# Substitutions in a nanobody against a YgiT-type zinc finger domain protein

The target is a YgiT-type zinc finger domain protein from Oscillospiraceae.

Target sequence: MGCFFCKGTLKNSFTNHVVNLQNCIIIIKNVPCEECTQCGETFYSDDVAEQLEEIVNKFKKMVRDVAIFDYANMVA

Starting nanobody, numbered sequentially along the chain: QVQLVESGGGLAQAGGSLRLSCAASGRTFDLDYMAWFRQPPGKEREFVAAGSWKKDRTYYADSVKGRFTISRDNAKNTVYLQMNSLKPEDTAVYYCAAAGPILYSDTARFDYWGQGTQVTVSS

The predicted pose of the binder on its target:
Amino acid sequence: MGCFFCKGTLKNSFTNHVVNLQNCIIIIKNVPCEECTQCGETFYSDDVAEQLEEIVNKFKKMVRDVAIFDYANMVA
Amino acid sequence: QVQLVESGGGLAQAGGSLRLSCAASGRTFDLDYMAWFRQPPGKEREFVAAGSWKKDRTYYADSVKGRFTISRDNAKNTVYLQMNSLKPEDTAVYYCAAAGPILYSDTARFDYWGQGTQVTVSS
């Protein structure tokens, strides 16, 4: 299946996932993803998306400004 | 929770123009994507246009490129779809959709949807 937006080819890649919340910014580095080789948009598998949501939910009330996590260190 | 409300639909003649609006309310701080989809009579819902505000990019279906423009009001959580050079084939219910920072590999699944606004283009 190709890129939803531009129908370009997707490749396996890694990206830094940035979540802007009302009180803070959470950055999760080195997240596995699929990246469109044509437009550069990134997409996540269901498993990775679930992990990202869990990490954000765990820390969203505790981070006041900015926090940076490495994806591999956060998954158990 | 995010609520999306579309407006601006109605009747137009071929060659005419309409401008759709989609107002987002609620917890809108984490919305990275807003999009327009449409469902023509007797067909499945199809992608029309999207904006990625974090990446400052817009995307269009081939069938609307050059005729439709998606834009946003920076002061409001409102997205617009300017539809020019309308064709009878543009007749559909138009839906506004929004997503946070995650897009899924096998589909672009959007988290929030409006109830839709009817656009009818007569020849």

All structures and binding outcomes here are computed predictions, not measurements.

## S52→R

The binder's S52, in CDR2, only grazes target E41. Replacing it with arginine is predicted to be damaging, so the starting design remains the baseline. The mutant has no reliable modelled pose. Arginine complements glutamate in charge, but may be too long for this spot.

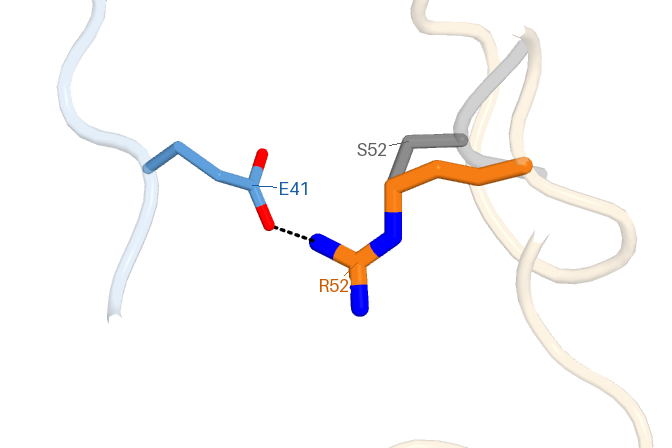
S52→R beside target E41, with the old side chain gray, the new one orange and target residues blue. Throughout, dashed lines are the polar contacts of just the one model drawn; the discussion ignores those that don't recur across predictions.

## Y33→F + L103→F + Y104→H

In CDR1, Y33 hydrogen-bonds to target E41. In CDR3, L103 touches target F5, E41 and F43, while Y104 lies against D46 and A49. The modelled interaction gets weaker, and the baseline stands.

H104 adds a hydrogen bond to target D46, but F33 lacks the hydroxyl that bonded to E41, and binder K55 loses its salt bridge there. Poorer pairing of that carboxylate may contribute.

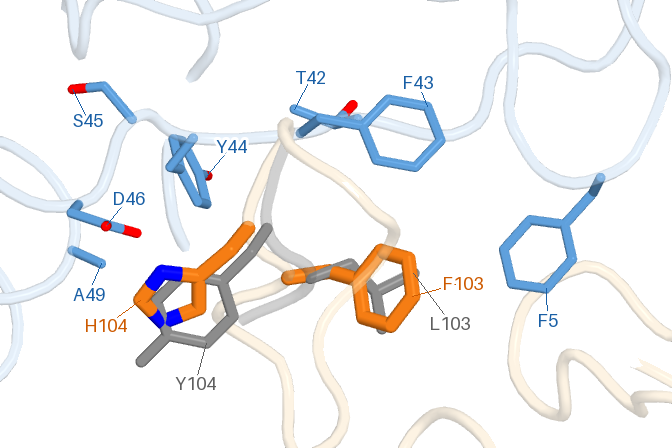
L103→F and Y104→H near target F5, F43, D46 and A49.

## Y59→F + Y104→R + T107→W

Binder Y59, in CDR2, touches target F5 and C39 and hydrogen-bonds to E41. Y104 rests on target D46 and A49, and T107 has no lasting contact. The combination is predicted to be advantageous and becomes the baseline.

R104 forms salt bridges with D46 and E53 on the target's helix, and W107 meets target F4. F59 gives up its hydrogen bond, but binder R57 gains a salt bridge to E41. Charge pairing and aromatic burial both plausibly help, though their shares are unknown.

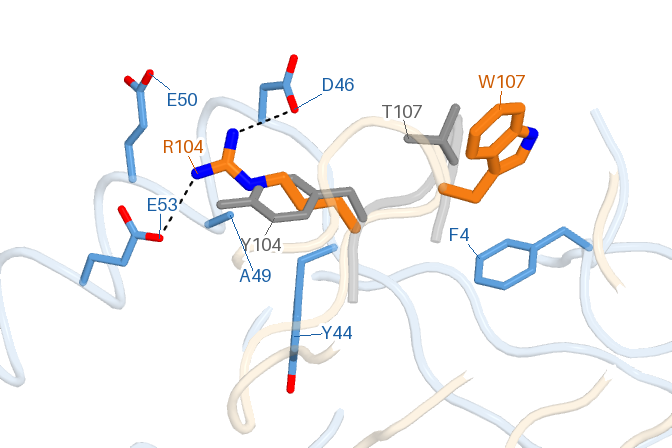
Y104→R and T107→W with target F4, D46 and E53.

## A50→I + L103→Y + R104→F

The binder's A50 and L103 both touch target F5, L103 also meets F43, and R104 bridges to D46 and E53. This mutant is computed to be strongly unfavorable and is dropped. No dependable pose emerges. Larger side chains may crowd F5, and phenylalanine cannot form salt bridges.

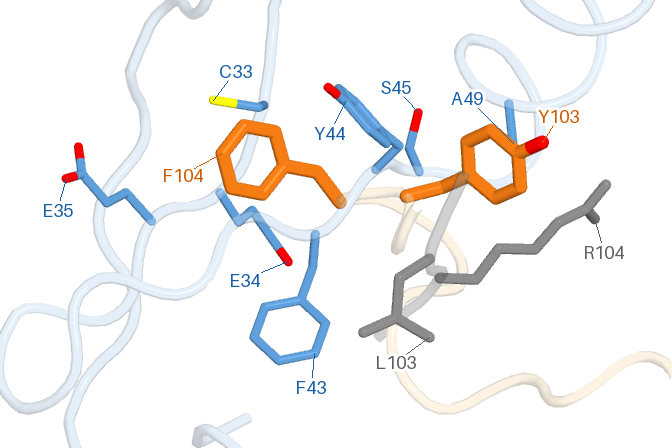
R104→F and L103→Y laid onto the baseline's pose, near target E34, F43 and A49.

## F59→Y + R104→Y + D106→R

Two reversions affect binder F59, against target F5, C39 and E41, and R104, paired with D46 and E53. D106 has no steady partner. The modelled interaction weakens, so none is kept.

Y59 regains its hydrogen bond to target E41, but the salt bridges from binder positions 57 and 104 disappear, as does W107's contact with target F4. R106 finds no partner, suggesting that positive charge needs precise placement.

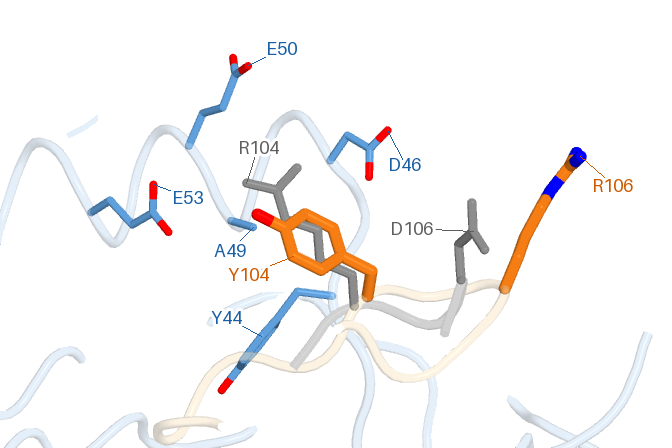
R104→Y and D106→R near target D46, A49 and E53.

## S52→D

In the baseline, binder S52 makes no consistent target contact. Aspartate here is predicted to be severely damaging and is discarded. The complex cannot be modelled with confidence, and repulsion from nearby target E41 is a likely cause.

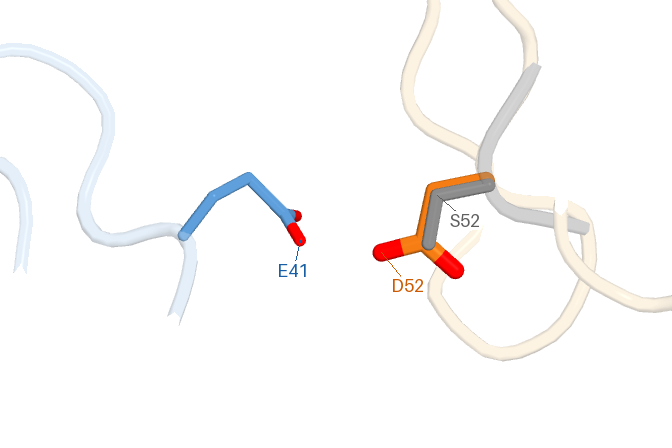
S52→D laid onto the baseline's pose, beside target E41.

## K54→H + I102→W + L103→F

Binder K54 brushes target N20, I102 sits against A49, L52 and E53, and L103 touches F5 and F43. The result is computed to be unfavorable, leaving the baseline unchanged.

F103 keeps leucine's contacts and H54 has none, while W102 retains only target E53. Binder R104 also loses its bridge to E53. Tryptophan may be too large to settle against the helix.

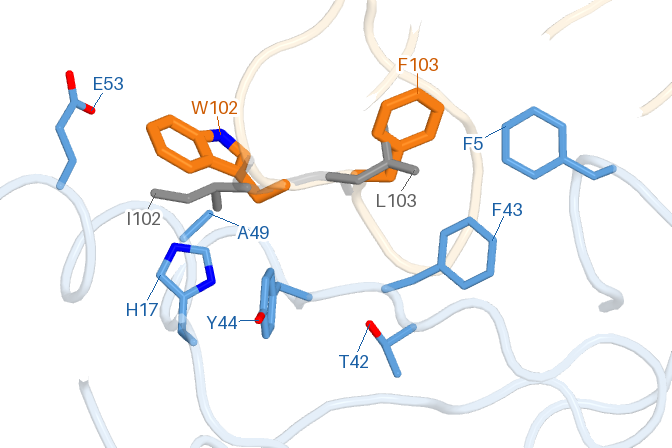
I102→W and L103→F near target F5, F43, A49 and E53.

## Y33→R + F59→Y + W107→T

Binder Y33 and F59 both contact target F5 and E41, and W107 covers F4. The modelled interaction gets much weaker, and the mutant is set aside. It has no trustworthy pose. Y59 and T107 both occur in the starting design, which casts suspicion on R33 without isolating it.

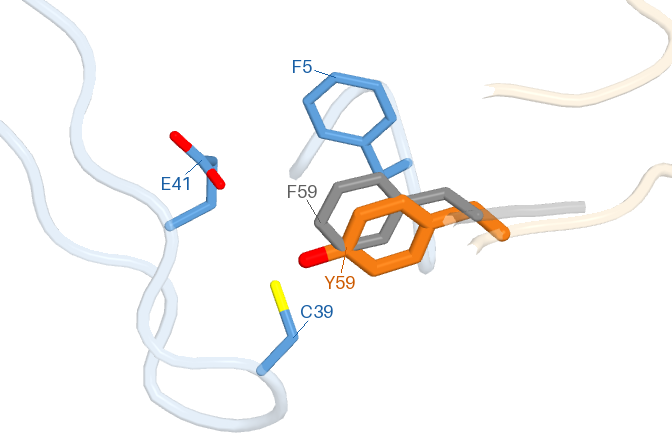
F59→Y with target F5, C39 and E41.

## I102→T + R104→W + S105→D

These CDR3 residues touch the target's helix (I102), bridge to its D46 and E53 (R104) and lean on its F43 (S105). Changing them together is predicted to be highly damaging, so the baseline holds.

T102 hydrogen-bonds to target H17 but leaves L52. W104 spreads over the helix without pairing its charges, and D105 lands near target E34 and D46. Repulsion and lost salt bridges probably outweigh the new contacts.

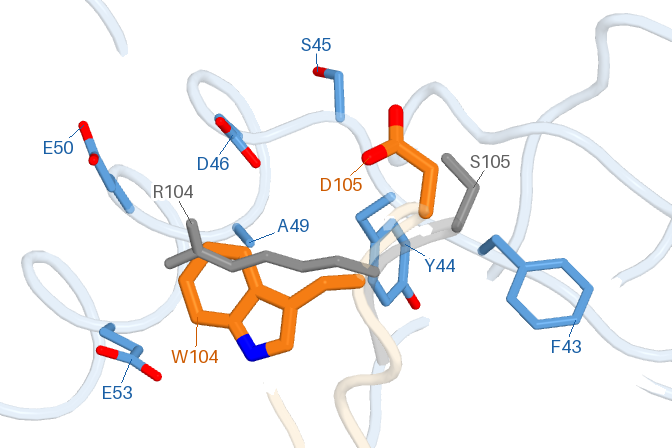
R104→W and S105→D near target F43, D46, E50 and E53.

## F29→S + A50→Y + P101→S

Binder F29, in CDR1, lies along target N20, L21 and Q22, while A50 touches F5 and P101 touches V19. The mutant is computed to be very unfavorable and is not retained.

S29 only skims target N20, and S101 hydrogen-bonds to H17. Y50 bonds to target E41, while binder Y33 loses its own bond there and its F5 contact. The new tyrosine may displace the old one.

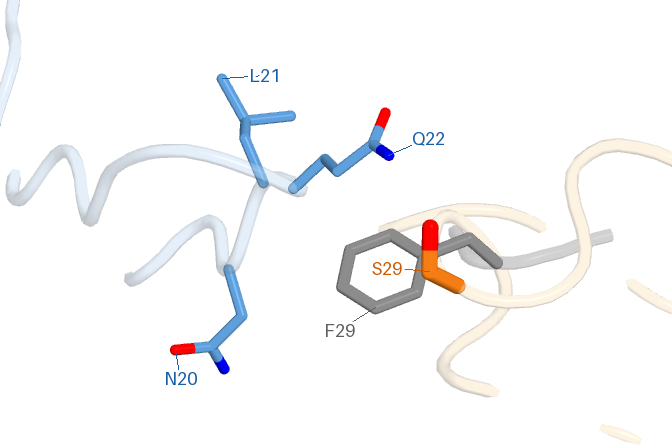
F29→S beside target N20, L21 and Q22.

## R57→Y + I102→F + S105→W

Binder R57 bonds to the target's C39 backbone and pairs with E41. I102 meets the target's helix, and S105 its F43. With three aromatics in their place, the modelled interaction is far weaker, and the baseline stays. The pose is uncertain, so crowding and the missing salt bridge are only possible explanations.

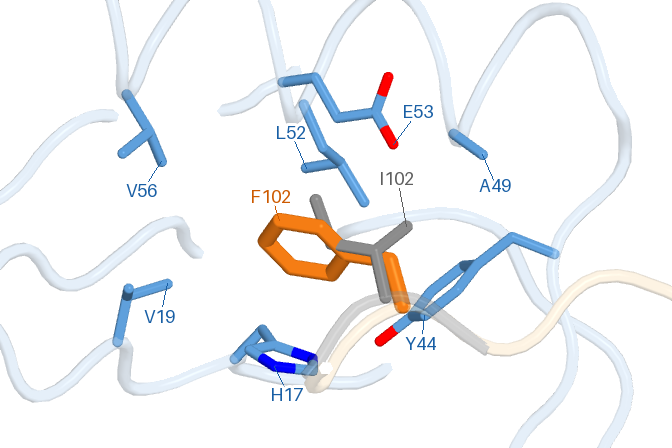
I102→F near target Y44, A49, L52 and E53.

## S105→P

Binder S105 rests against target F43. Proline is predicted to be strongly advantageous, and this mutant becomes the baseline.

P105 touches the same residue, and binder I102 loses contact with target E53, so the contacts do not explain the gain. Proline restricts the backbone and may hold CDR3 in a shape that suits the target.

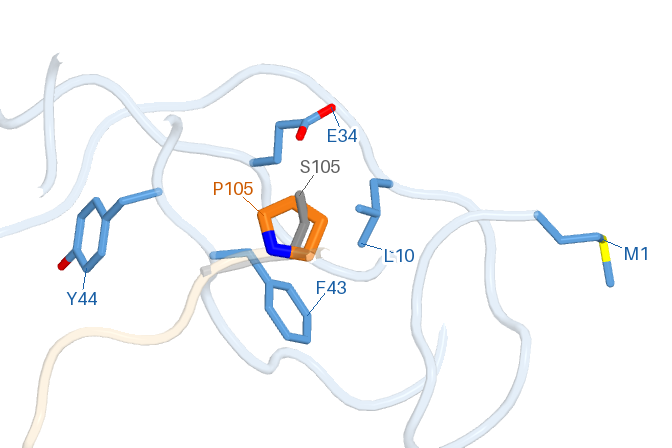
S105→P near target E34, F43 and Y44.

## S52→N + L103→M + A108→H

Binder S52 and A108 have no steady contacts. L103 touches target F5 and F43 and shares a backbone hydrogen bond with Y44. The modelled interaction gets stronger, and all three substitutions join the baseline.

N52 hydrogen-bonds to target E41, although binder K55 loses its salt bridge there. Unlike arginine or aspartate, asparagine offers a compact, neutral donor. Flexible M103 keeps leucine's contacts and also reaches target F4, while H108 makes none. No single substitution can be credited.

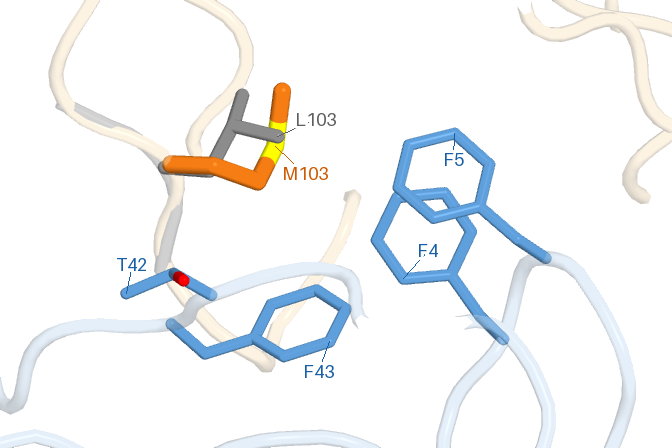
L103→M among target F4, F5 and F43.

## I102→V

Binder I102 now contacts target Y44, A49 and L52. Shortening it to valine is computed to be unfavorable, so isoleucine stays. V102 keeps A49 and L52 but misses Y44, suggesting that the extra carbon helps fill this hydrophobic site.

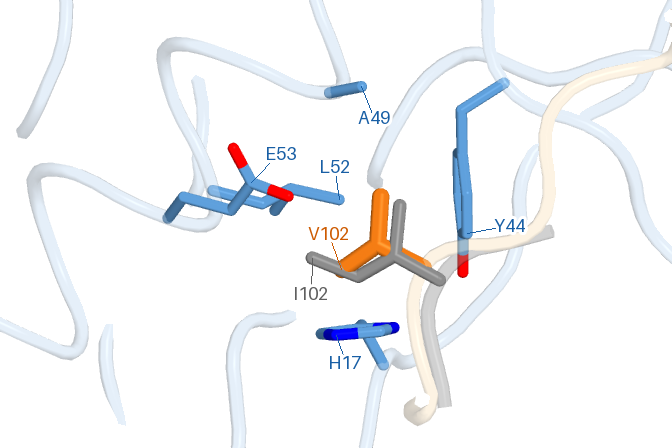
I102→V near target Y44, A49 and L52.

## D106→H

Binder D106 has no persistent contact with the target. Histidine is predicted to be very damaging and is not adopted.

H106 has no partner either, and binder K54 loses a hydrogen bond to the target's V18 backbone. That hardly accounts for so large an effect. Aspartate may support the shape of CDR3.

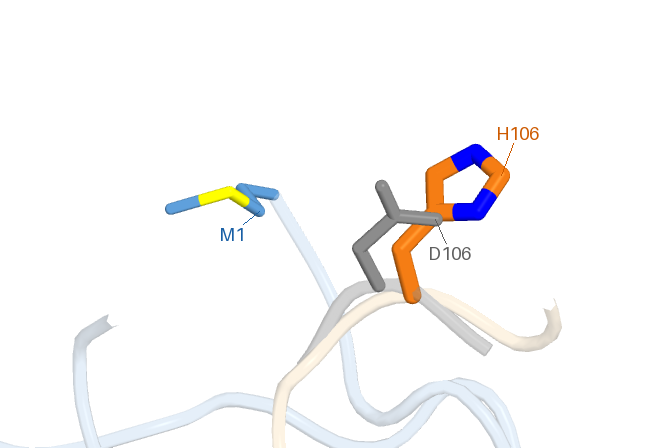
D106→H near target M1.

## F29→I + R57→S + R104→S

Binder F29 touches target L21 and Q22, R57 engages C39 and E41, and R104 pairs with D46 and E53. The modelled interaction becomes much weaker, and the baseline is kept.

I29 shifts to target V19 and L21, S57 hydrogen-bonds to E41, and S104 only brushes F43 and Y44. Both arginines' salt bridges vanish, and binder Y33 and A50 lose contact with target F5, which together probably explain the decline.

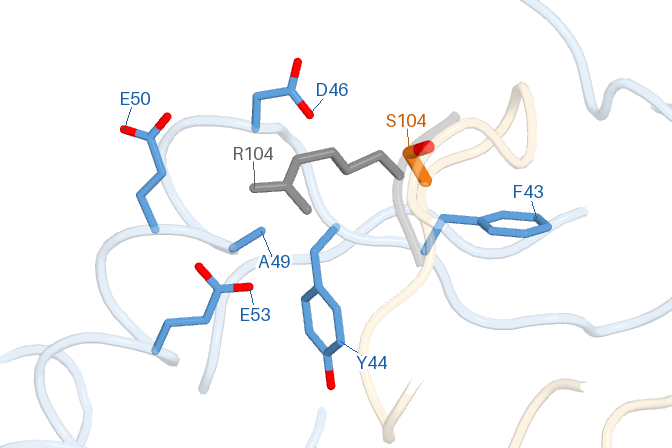
R104→S near target F43, Y44, D46 and E53.

## What this target wants from a binder

The best design carries S52→N + Y59→F + L103→M + Y104→R + S105→P + T107→W + A108→H. It has a confidently modelled interface and is predicted to bind far better than the start.

Its sequence: QVQLVESGGGLAQAGGSLRLSCAASGRTFDLDYMAWFRQPPGKEREFVAAGNWKKDRTFYADSVKGRFTISRDNAKNTVYLQMNSLKPEDTAVYYCAAAGPIMRPDWHRFDYWGQGTQVTVSS

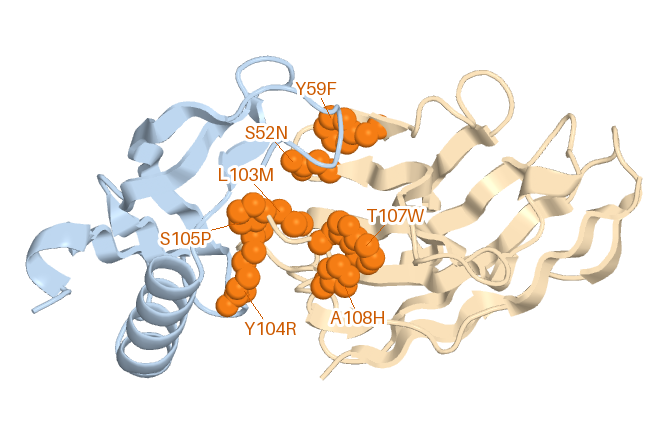
The final complex, with the target pale blue, the binder pale orange and side chains that differ from the start as orange spheres.

The predictions favor hydrophobic cover for target F4, F5 and F43, supplied by binder Y33, F47, A50, F59, M103, P105, W107 and F110. Proline at 105 is the clearest individual gain. Isoleucine suits 102, against target Y44, A49 and L52, and the backbone at 103 pairs with Y44. Binder F29 covers target L21 and Q22.

They also favor well-placed partners for the target's acids: binder Y33, N52 and R57 around E41, R104 between D46 and E53, and R109 beside D46.

Single substitutions argue against arginine or aspartate at binder position 52, valine at 102 and histidine at 106, even though D106 has no steady target contact. Less directly, the combined mutants argue against bulk at 50 and 102, acid at 105, and removing the arginines at 57 and 104.